User: My target is the ribosomal processing cysteine protease Prp from Anaerococcus, and my binder is a nanobody.

Target sequence: MINVDLLIKEGRTVGYEIRGHADFAEHGTDIVCSAVTILAYTCINTLDKYVTDVDFIDDGDILKLKTCENSKEVDVVFDYFETGIQTLLGNYSDYVKLNYKET

Starting nanobody: QLQLVESGGGLVQPGGSLRLSCAASGFIFFLMYWAWVRQPHGKGLEYIATINAKRRKKWYSDSVKGRFTISRDNAKNTLYLQMNSLKPEDTAMYYCARLYKYNKEFGVSYKGQGTQVTVSS

Here is the predicted structure of the unmutated complex.
Amino acid sequence: MINVDLLIKEGRTVGYEIRGHADFAEHGTDIVCSAVTILAYTCINTLDKYVTDVDFIDDGDILKLKTCENSKEVDVVFDYFETGIQTLLGNYSDYVKLNYKET
Amino acid sequence: QLQLVESGGGLVQPGGSLRLSCAASGFIFFLMYWAWVRQPHGKGLEYIATINAKRRKKWYSDSVKGRFTISRDNAKNTLYLQMNSLKPEDTAMYYCARLYKYNKEFGVSYKGQGTQVTVSS
Repeated sequence: MINVDLLIKEGRTVGYEIRGHADFAEHGTDIVCSAVTILAYTCINTLDKYVTDVDFIDDGDILKLKTCENSKEVDVVFDYFETGIQTLLGNYSDYVKLNYKET
Repeated sequence: QLQLVESGGGLVQPGGSLRLSCAASGFIFFLMYWAWVRQPHGKGLEYIATINAKRRKKWYSDSVKGRFTISRDNAKNTLYLQMNSLKPEDTAMYYCARLYKYNKEFGVSYKGQGTQVTVSS
């Protein structure tokens, strides 16, 4: 079970925390893990174009991302990530869970 | 199975050059940020060069800036460090590592076994 927590502050997504499976960087383990990994890292790498600093940890157990910069571009990037996870939930809800956490 | 294997170290005279390679297997290499770090014998770990995934933005410590160049070949899943104008102070075990940055501080989540670089006359 992969747990995706979207971090919410004042109605806006400011990051995420992802836990569950073995190392998210690992190639070719399973389809759900790979899909979550590409969504999360694409989010990180896209935000790197629009913010001064992208804060993230990937220690093999948890993948965390946060940003303190706000913009329309950042909101769209996080909306894309959320939509990607929701798309996975359509067929893989036994393997992925999406939660919202107020911060 | 995740693995990082460094190579290209050795003994070199001051002023010489070496090119280090790091072969990554099991990683989704092109998505990740990468670093070279070094550890002189009996001393702590030093971050010396970093490279991001998409824009290939690079950072160098002041101790190596202008002398070392980090690069990556995403098609070959390989990280490189070109080291020029080597000094005895560059003597260390060199590691490639998967990089992250949190609260403005560098961190690494995987480190290879290392390759020894010895600069001496």

What does the site look like?

Reply: On the target, it spans a helical stretch from T37 to K49, loop residues D53 and V54, and strand residues D55 to D58, K64 and K66. Numbering is sequential along each chain and follows no antibody scheme. All structures and outcomes here are computed, with no experiment behind them.

User: Should I expect the nanobody edit R55Y to boost binding?

Reply: No, expect little change. Arginine has no steady target contact here. Tyrosine rests against target K49, but binder Y33 loses its hydrogen bond to target D48, and binder R98 its salt bridge to target D58. These changes may offset each other. The start remains the best design so far.

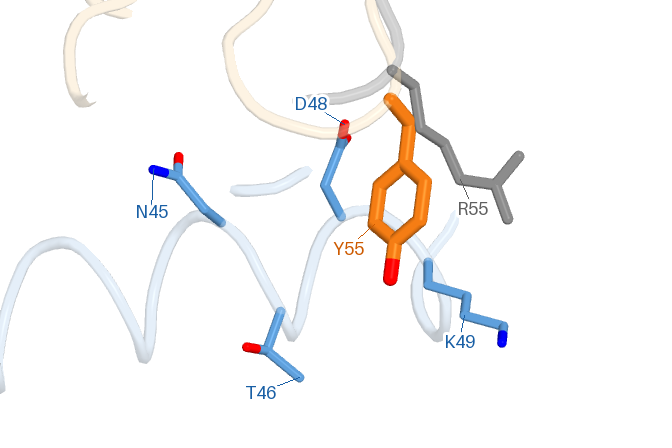
R55Y is shown near target N45, D48 and K49, with the old side chain gray, the new one orange and target residues blue. Dashes in these pictures mark polar contacts in a single prediction; the text goes by what most predictions agree on, which may be fewer bonds.

User: I only have budget for variants predicted to improve binding. Does G26Y/F27N qualify?

Reply: It doesn't; predicted binding falls sharply. Binder G26 shares a backbone hydrogen bond with target H27, while F27 grazes target A25 and H27. The variant cannot be placed reliably. Glycine's flexibility or phenylalanine's bulk may support the loop, but this trial cannot separate them.

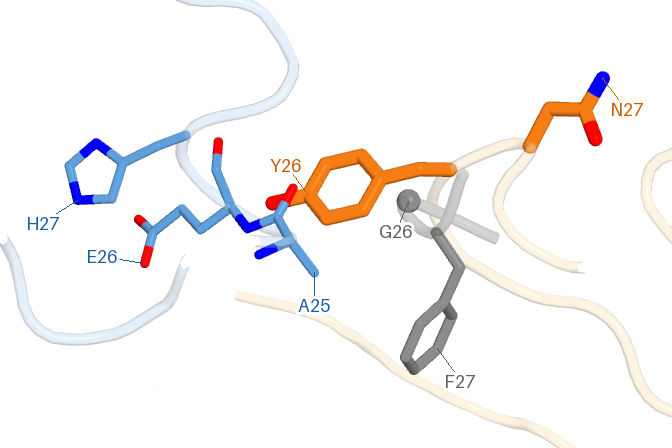
G26Y/F27N is shown with target A25, E26 and H27.

User: Is A53L predicted to bind less well than the best design so far?

Reply: Yes, far less well in the model. Alanine just brushes target N45, and leucine leaves the binding geometry uncertain, perhaps because there is no room for it.

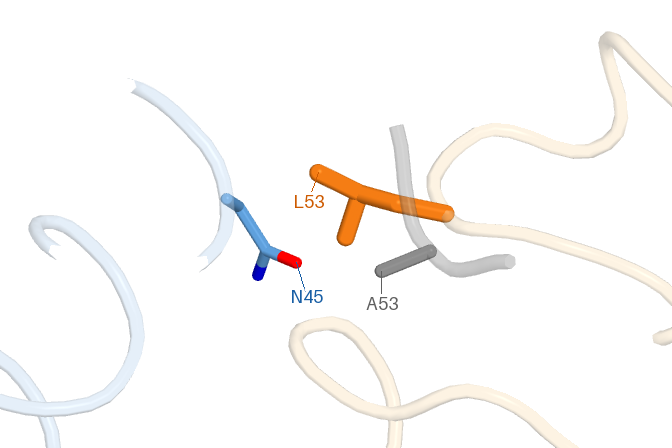
A53L is shown beside target N45.

User: Should I expect a boost from R98H?

Reply: No, expect a steep decline. Arginine forms salt bridges with target D23 and D58, hydrogen-bonds to the D58 backbone and lies against A25. Histidine yields no dependable pose, plausibly because it is shorter and mostly uncharged.

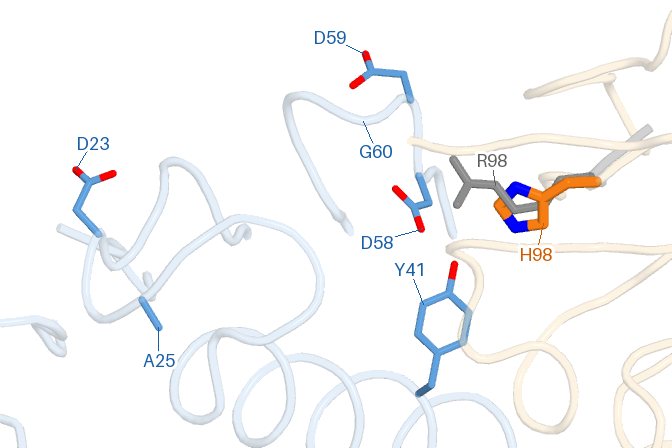
R98H is shown with target D23, A25 and D58.

User: Does Y102R earn a place in my budget?

Reply: It doesn't; predicted binding goes down. Tyrosine lies across target D55, F56, I57 and K66. The arginine complex is too uncertain to interpret, though a positive side chain may suit this surface beside K66 less well than a ring.

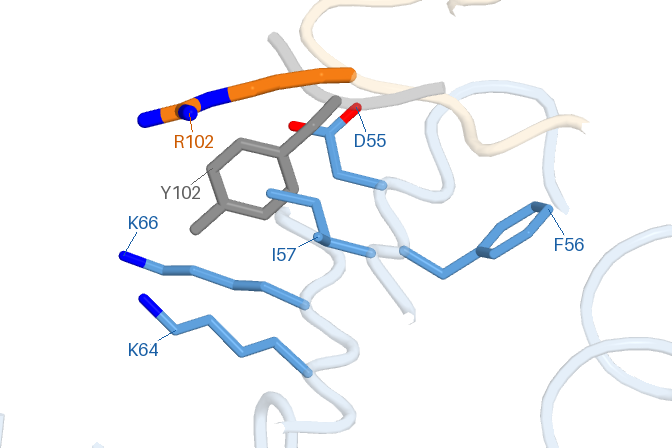
Y102R is shown with target D55, F56, I57 and K66.

User: Does Y33W weaken predicted binding?

Reply: No, it is predicted to bind far better. Tyrosine hydrogen-bonds to target D48 and touches F56. Tryptophan nestles against target I44, D48 and F56 and hydrogen-bonds to N45. Its larger ring seems to fill the space between helix and strand while still offering a hydrogen bond donor. Y33W is carried forward.

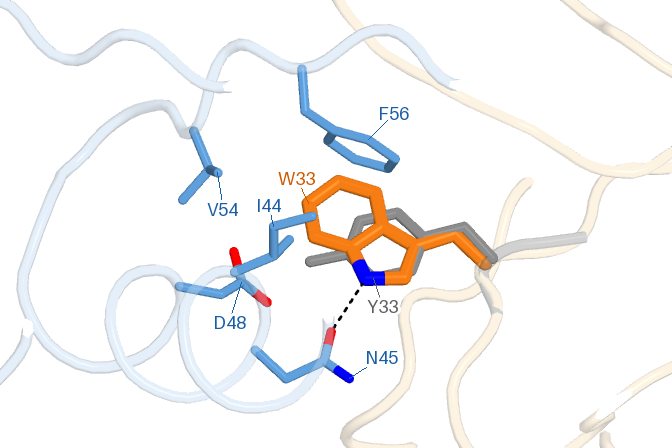
Y33W is shown with target I44, N45, D48 and F56.

User: Should I expect K54D/Y100F to boost binding on top of that?

Reply: Yes, a boost is predicted. Binder K54 has no steady contact at this stage, and aspartate brings a like charge near target D48. F100 keeps tyrosine's packing with target F56 and I57 and adds D58, which binder R98 now also leans on. The packing looks the likelier benefit, but neither edit is tried alone. Both are kept.

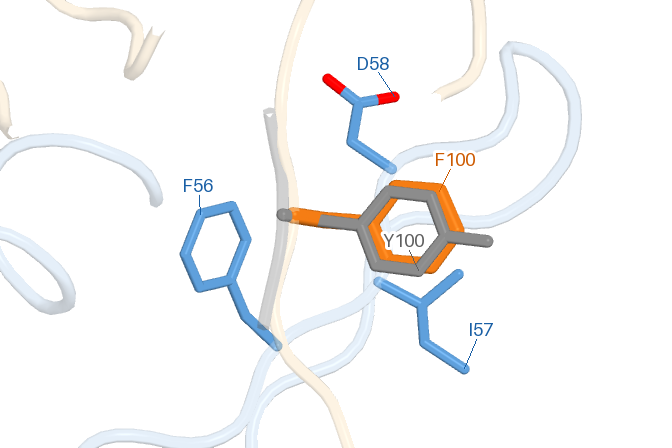
Y100F is shown with target F56, I57 and D58.

User: Does L31Y qualify for my budget?

Reply: It doesn't; computed binding drops. Both residues sit against target I38 and Y41, with a backbone hydrogen bond to N45. Elsewhere, the binder gains contacts with target N45 and K66 and loses packing with D58 and D59. The contacts give no clear reason for the decline.

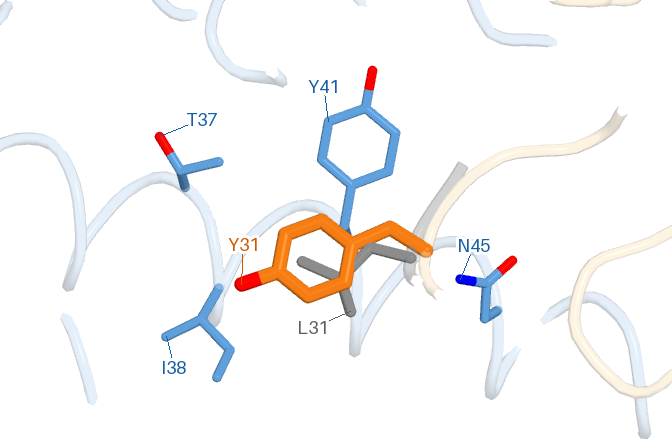
L31Y is shown with target I38, Y41 and N45.

User: Is L99I expected to bind less well than the best design so far?

Reply: No, about as well in the prediction. Either side chain only skims target F56, and although some packing shifts elsewhere, this hydrophobic swap seems tolerated. L99 stays.

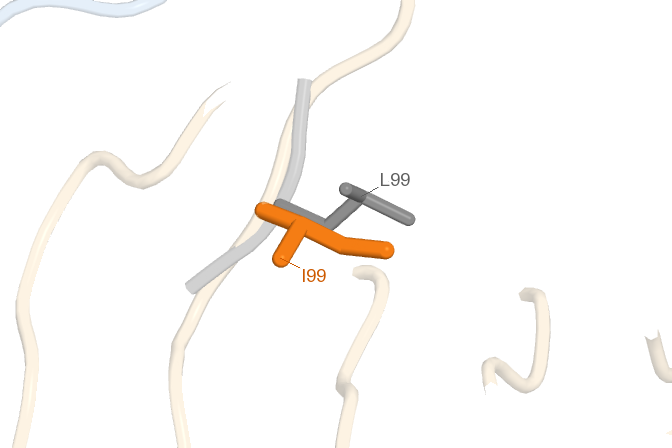
L99I is shown with no target residue close enough to draw.

User: Is K57Y/K104Y likely to boost binding?

Reply: No, expect a decline. Binder K57 engages target D48 through a salt bridge, packing and a hydrogen bond to its backbone, whereas tyrosine hardly reaches it. Position 104 goes from brushing target D53 and D55 to resting on D53. Losing the charge pair is a plausible cause, though the edits are not separated.

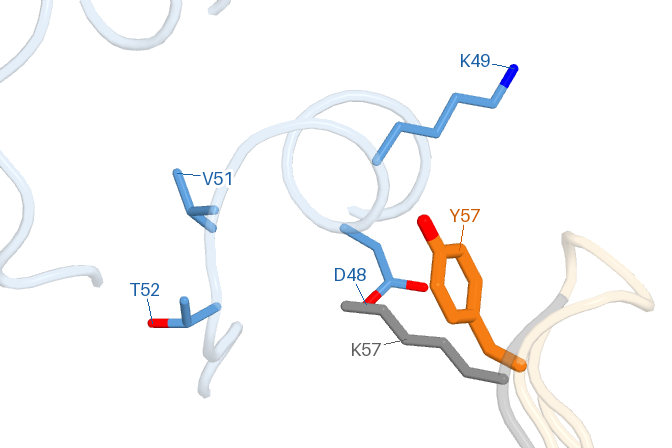
K57Y is shown near target D48 and K49.

User: With funds only for improvements, should I include K101M?

Reply: No; predicted binding is flat. Methionine gives up the salt bridge to target D53 but keeps the hydrogen bond between its backbone and that of target F56. That salt bridge therefore seems to add little. K101 stays.

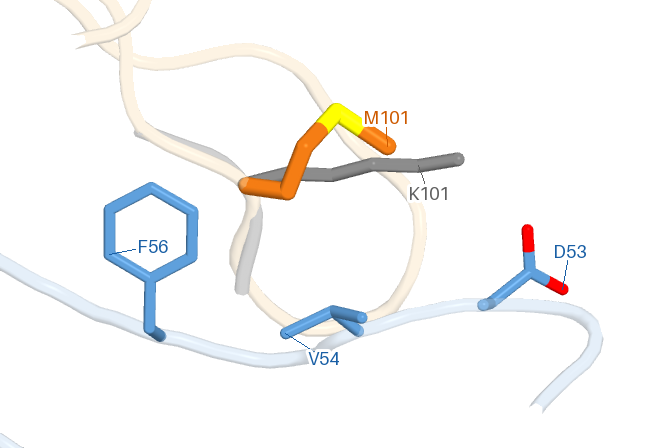
K101M is shown with target D53, V54 and F56.

User: Does W34M bind less well in the model?

Reply: No, it is predicted to bind better. Neither residue has a steady target contact. Binder Y102 gains packing with target K66, while some packing with target D58 and D59 disappears. The effect may be indirect, perhaps through how the nanobody's core supports neighbouring W33. W34M is carried forward.

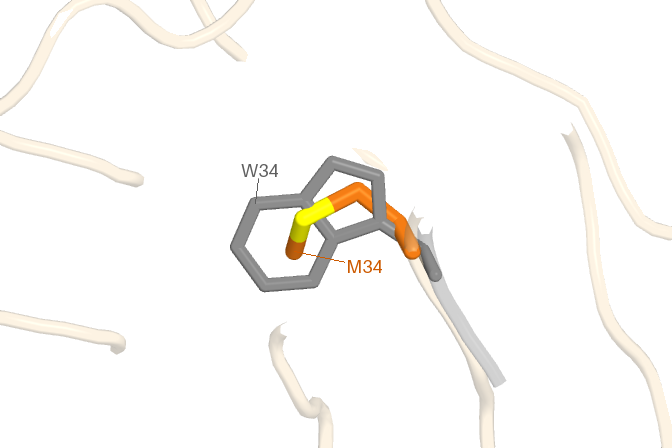
W34M is shown with no target residue near enough to appear.

User: Should I expect F100R to strengthen binding?

Reply: No, expect a large decline. Phenylalanine covers target F56, I57 and D58, while arginine retains only I57. Binder Y102 also loses its hold on target D55, F56 and K66, suggesting that the ring at 100 helps seat it.

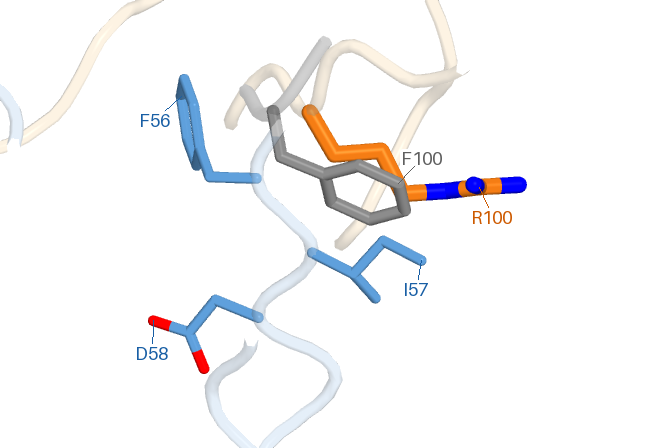
F100R is shown with target F56, I57 and D58.

User: Would F100I make the cut for my budget?

Reply: It wouldn't; modelled binding goes down. Isoleucine keeps target F56 and I57 but loses D58. Binder Y102 loses packing with target D55 and F56, and binder N52 its hydrogen bond to target D48. Hydrophobic bulk apparently replaces only part of what the flat ring provides.

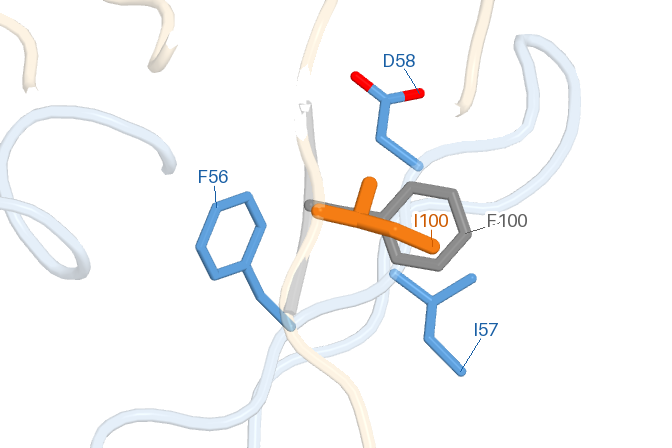
F100I is shown with target F56, I57 and D58.

User: Is A53S/K57Q predicted to bind less well than the best design so far?

Reply: Yes, computed binding is weaker. Serine turns alanine's glancing contact with target N45 into a hydrogen bond, but glutamine trades lysine's salt bridge and other contacts with target D48 for a faint touch. Both trials replacing K57 point toward a need for its charge, though neither isolates it.

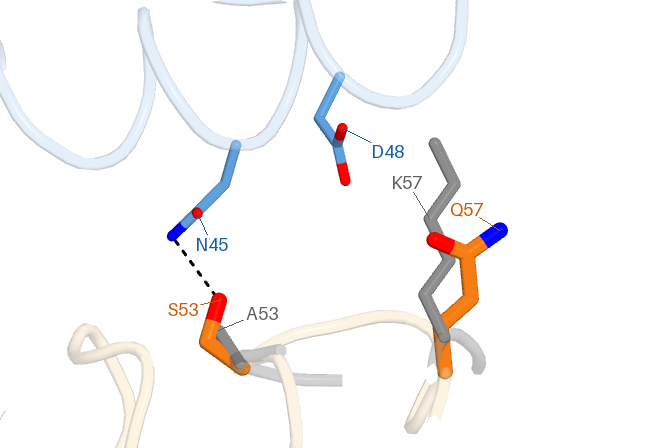
A53S/K57Q is shown with target N45 and D48.

User: Can I expect a gain from R98Y?

Reply: No, expect a large loss. Arginine's salt bridge to target D58 vanishes, tyrosine finds no steady partner, and binder F100 also loses contact with D58. A neutral ring seems a poor match for this acidic spot.

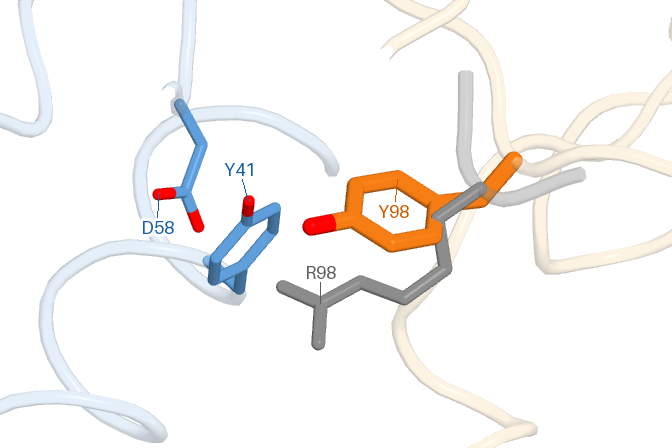
R98Y is shown with target Y41 and D58.

User: Is L99Q worth my budget?

Reply: It isn't; predicted binding falls steeply. Like leucine, glutamine scarcely meets target F56, so the contacts don't explain this. Since isoleucine is tolerated, the loop may need a hydrophobic residue here to hold its shape.

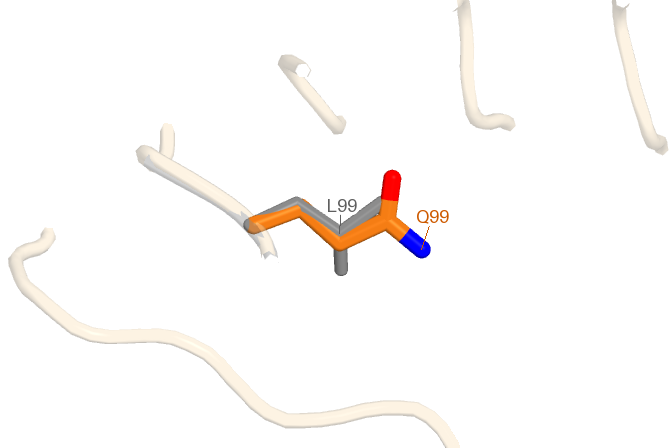
L99Q is shown with no target residue in drawing range.

User: Does I28L/R98F come out weaker than the best design so far?

Reply: Yes, its predicted binding is far weaker. Position 28 only grazes target T37 either way. Phenylalanine at 98 loses the salt bridge to target D58 and makes no steady contact. Binder F100 and S109 also lose contacts with D58, and Y102 with target F56. This fits the other R98 replacements, although I28L may contribute.

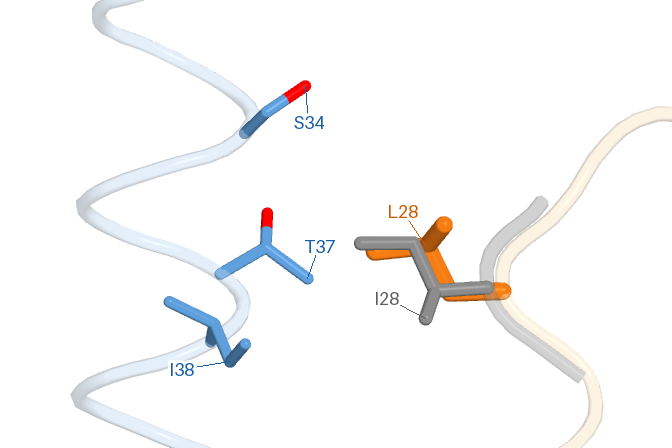
I28L is shown with target S34, T37 and I38.

User: Which design comes out best overall?

Reply: The one carrying Y33W/W34M/K54D/Y100F. It is predicted to bind far better than the start, and its interface is modelled with confidence.

Final nanobody: QLQLVESGGGLVQPGGSLRLSCAASGFIFFLMWMAWVRQPHGKGLEYIATINADRRKKWYSDSVKGRFTISRDNAKNTLYLQMNSLKPEDTAMYYCARLFKYNKEFGVSYKGQGTQVTVSS

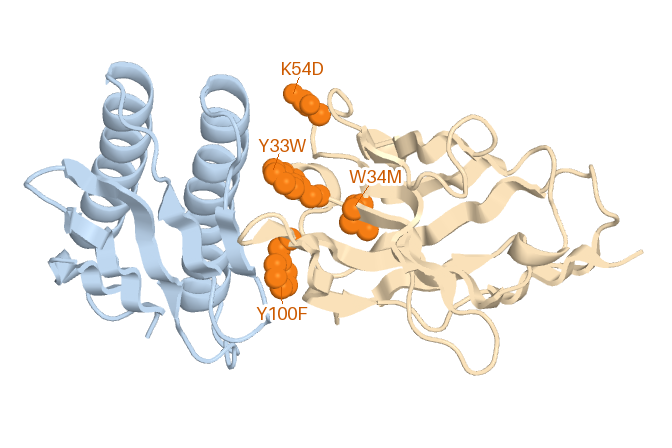
The whole complex is shown with the target pale blue, the binder pale orange and the Y33W/W34M/K54D/Y100F side chains as orange spheres.

User: What does this target want from a binder?

Reply: The predictions favor aromatic packing around target F56. Binder W33, the clearest gain from a single edit, spans helix and strand, while F100 and Y102 cover the strand. Binder L31 and M32 meet the helix at target Y41, with leucine preferred to tyrosine at 31.

They also favor well-placed positive charges: binder R98 against target D58 and, less certainly, binder K57 against target D48. The charge at binder position 101 seems dispensable, with its backbone bonding to the strand either way. Behind the interface, methionine is preferred to tryptophan at binder position 34, and leucine or isoleucine suits 99.

On the binder, the predictions argue against replacing R98 with a ring, giving up the rings at 100 or 102, making 99 polar, putting a bulky residue at 53, or changing G26 and F27 together.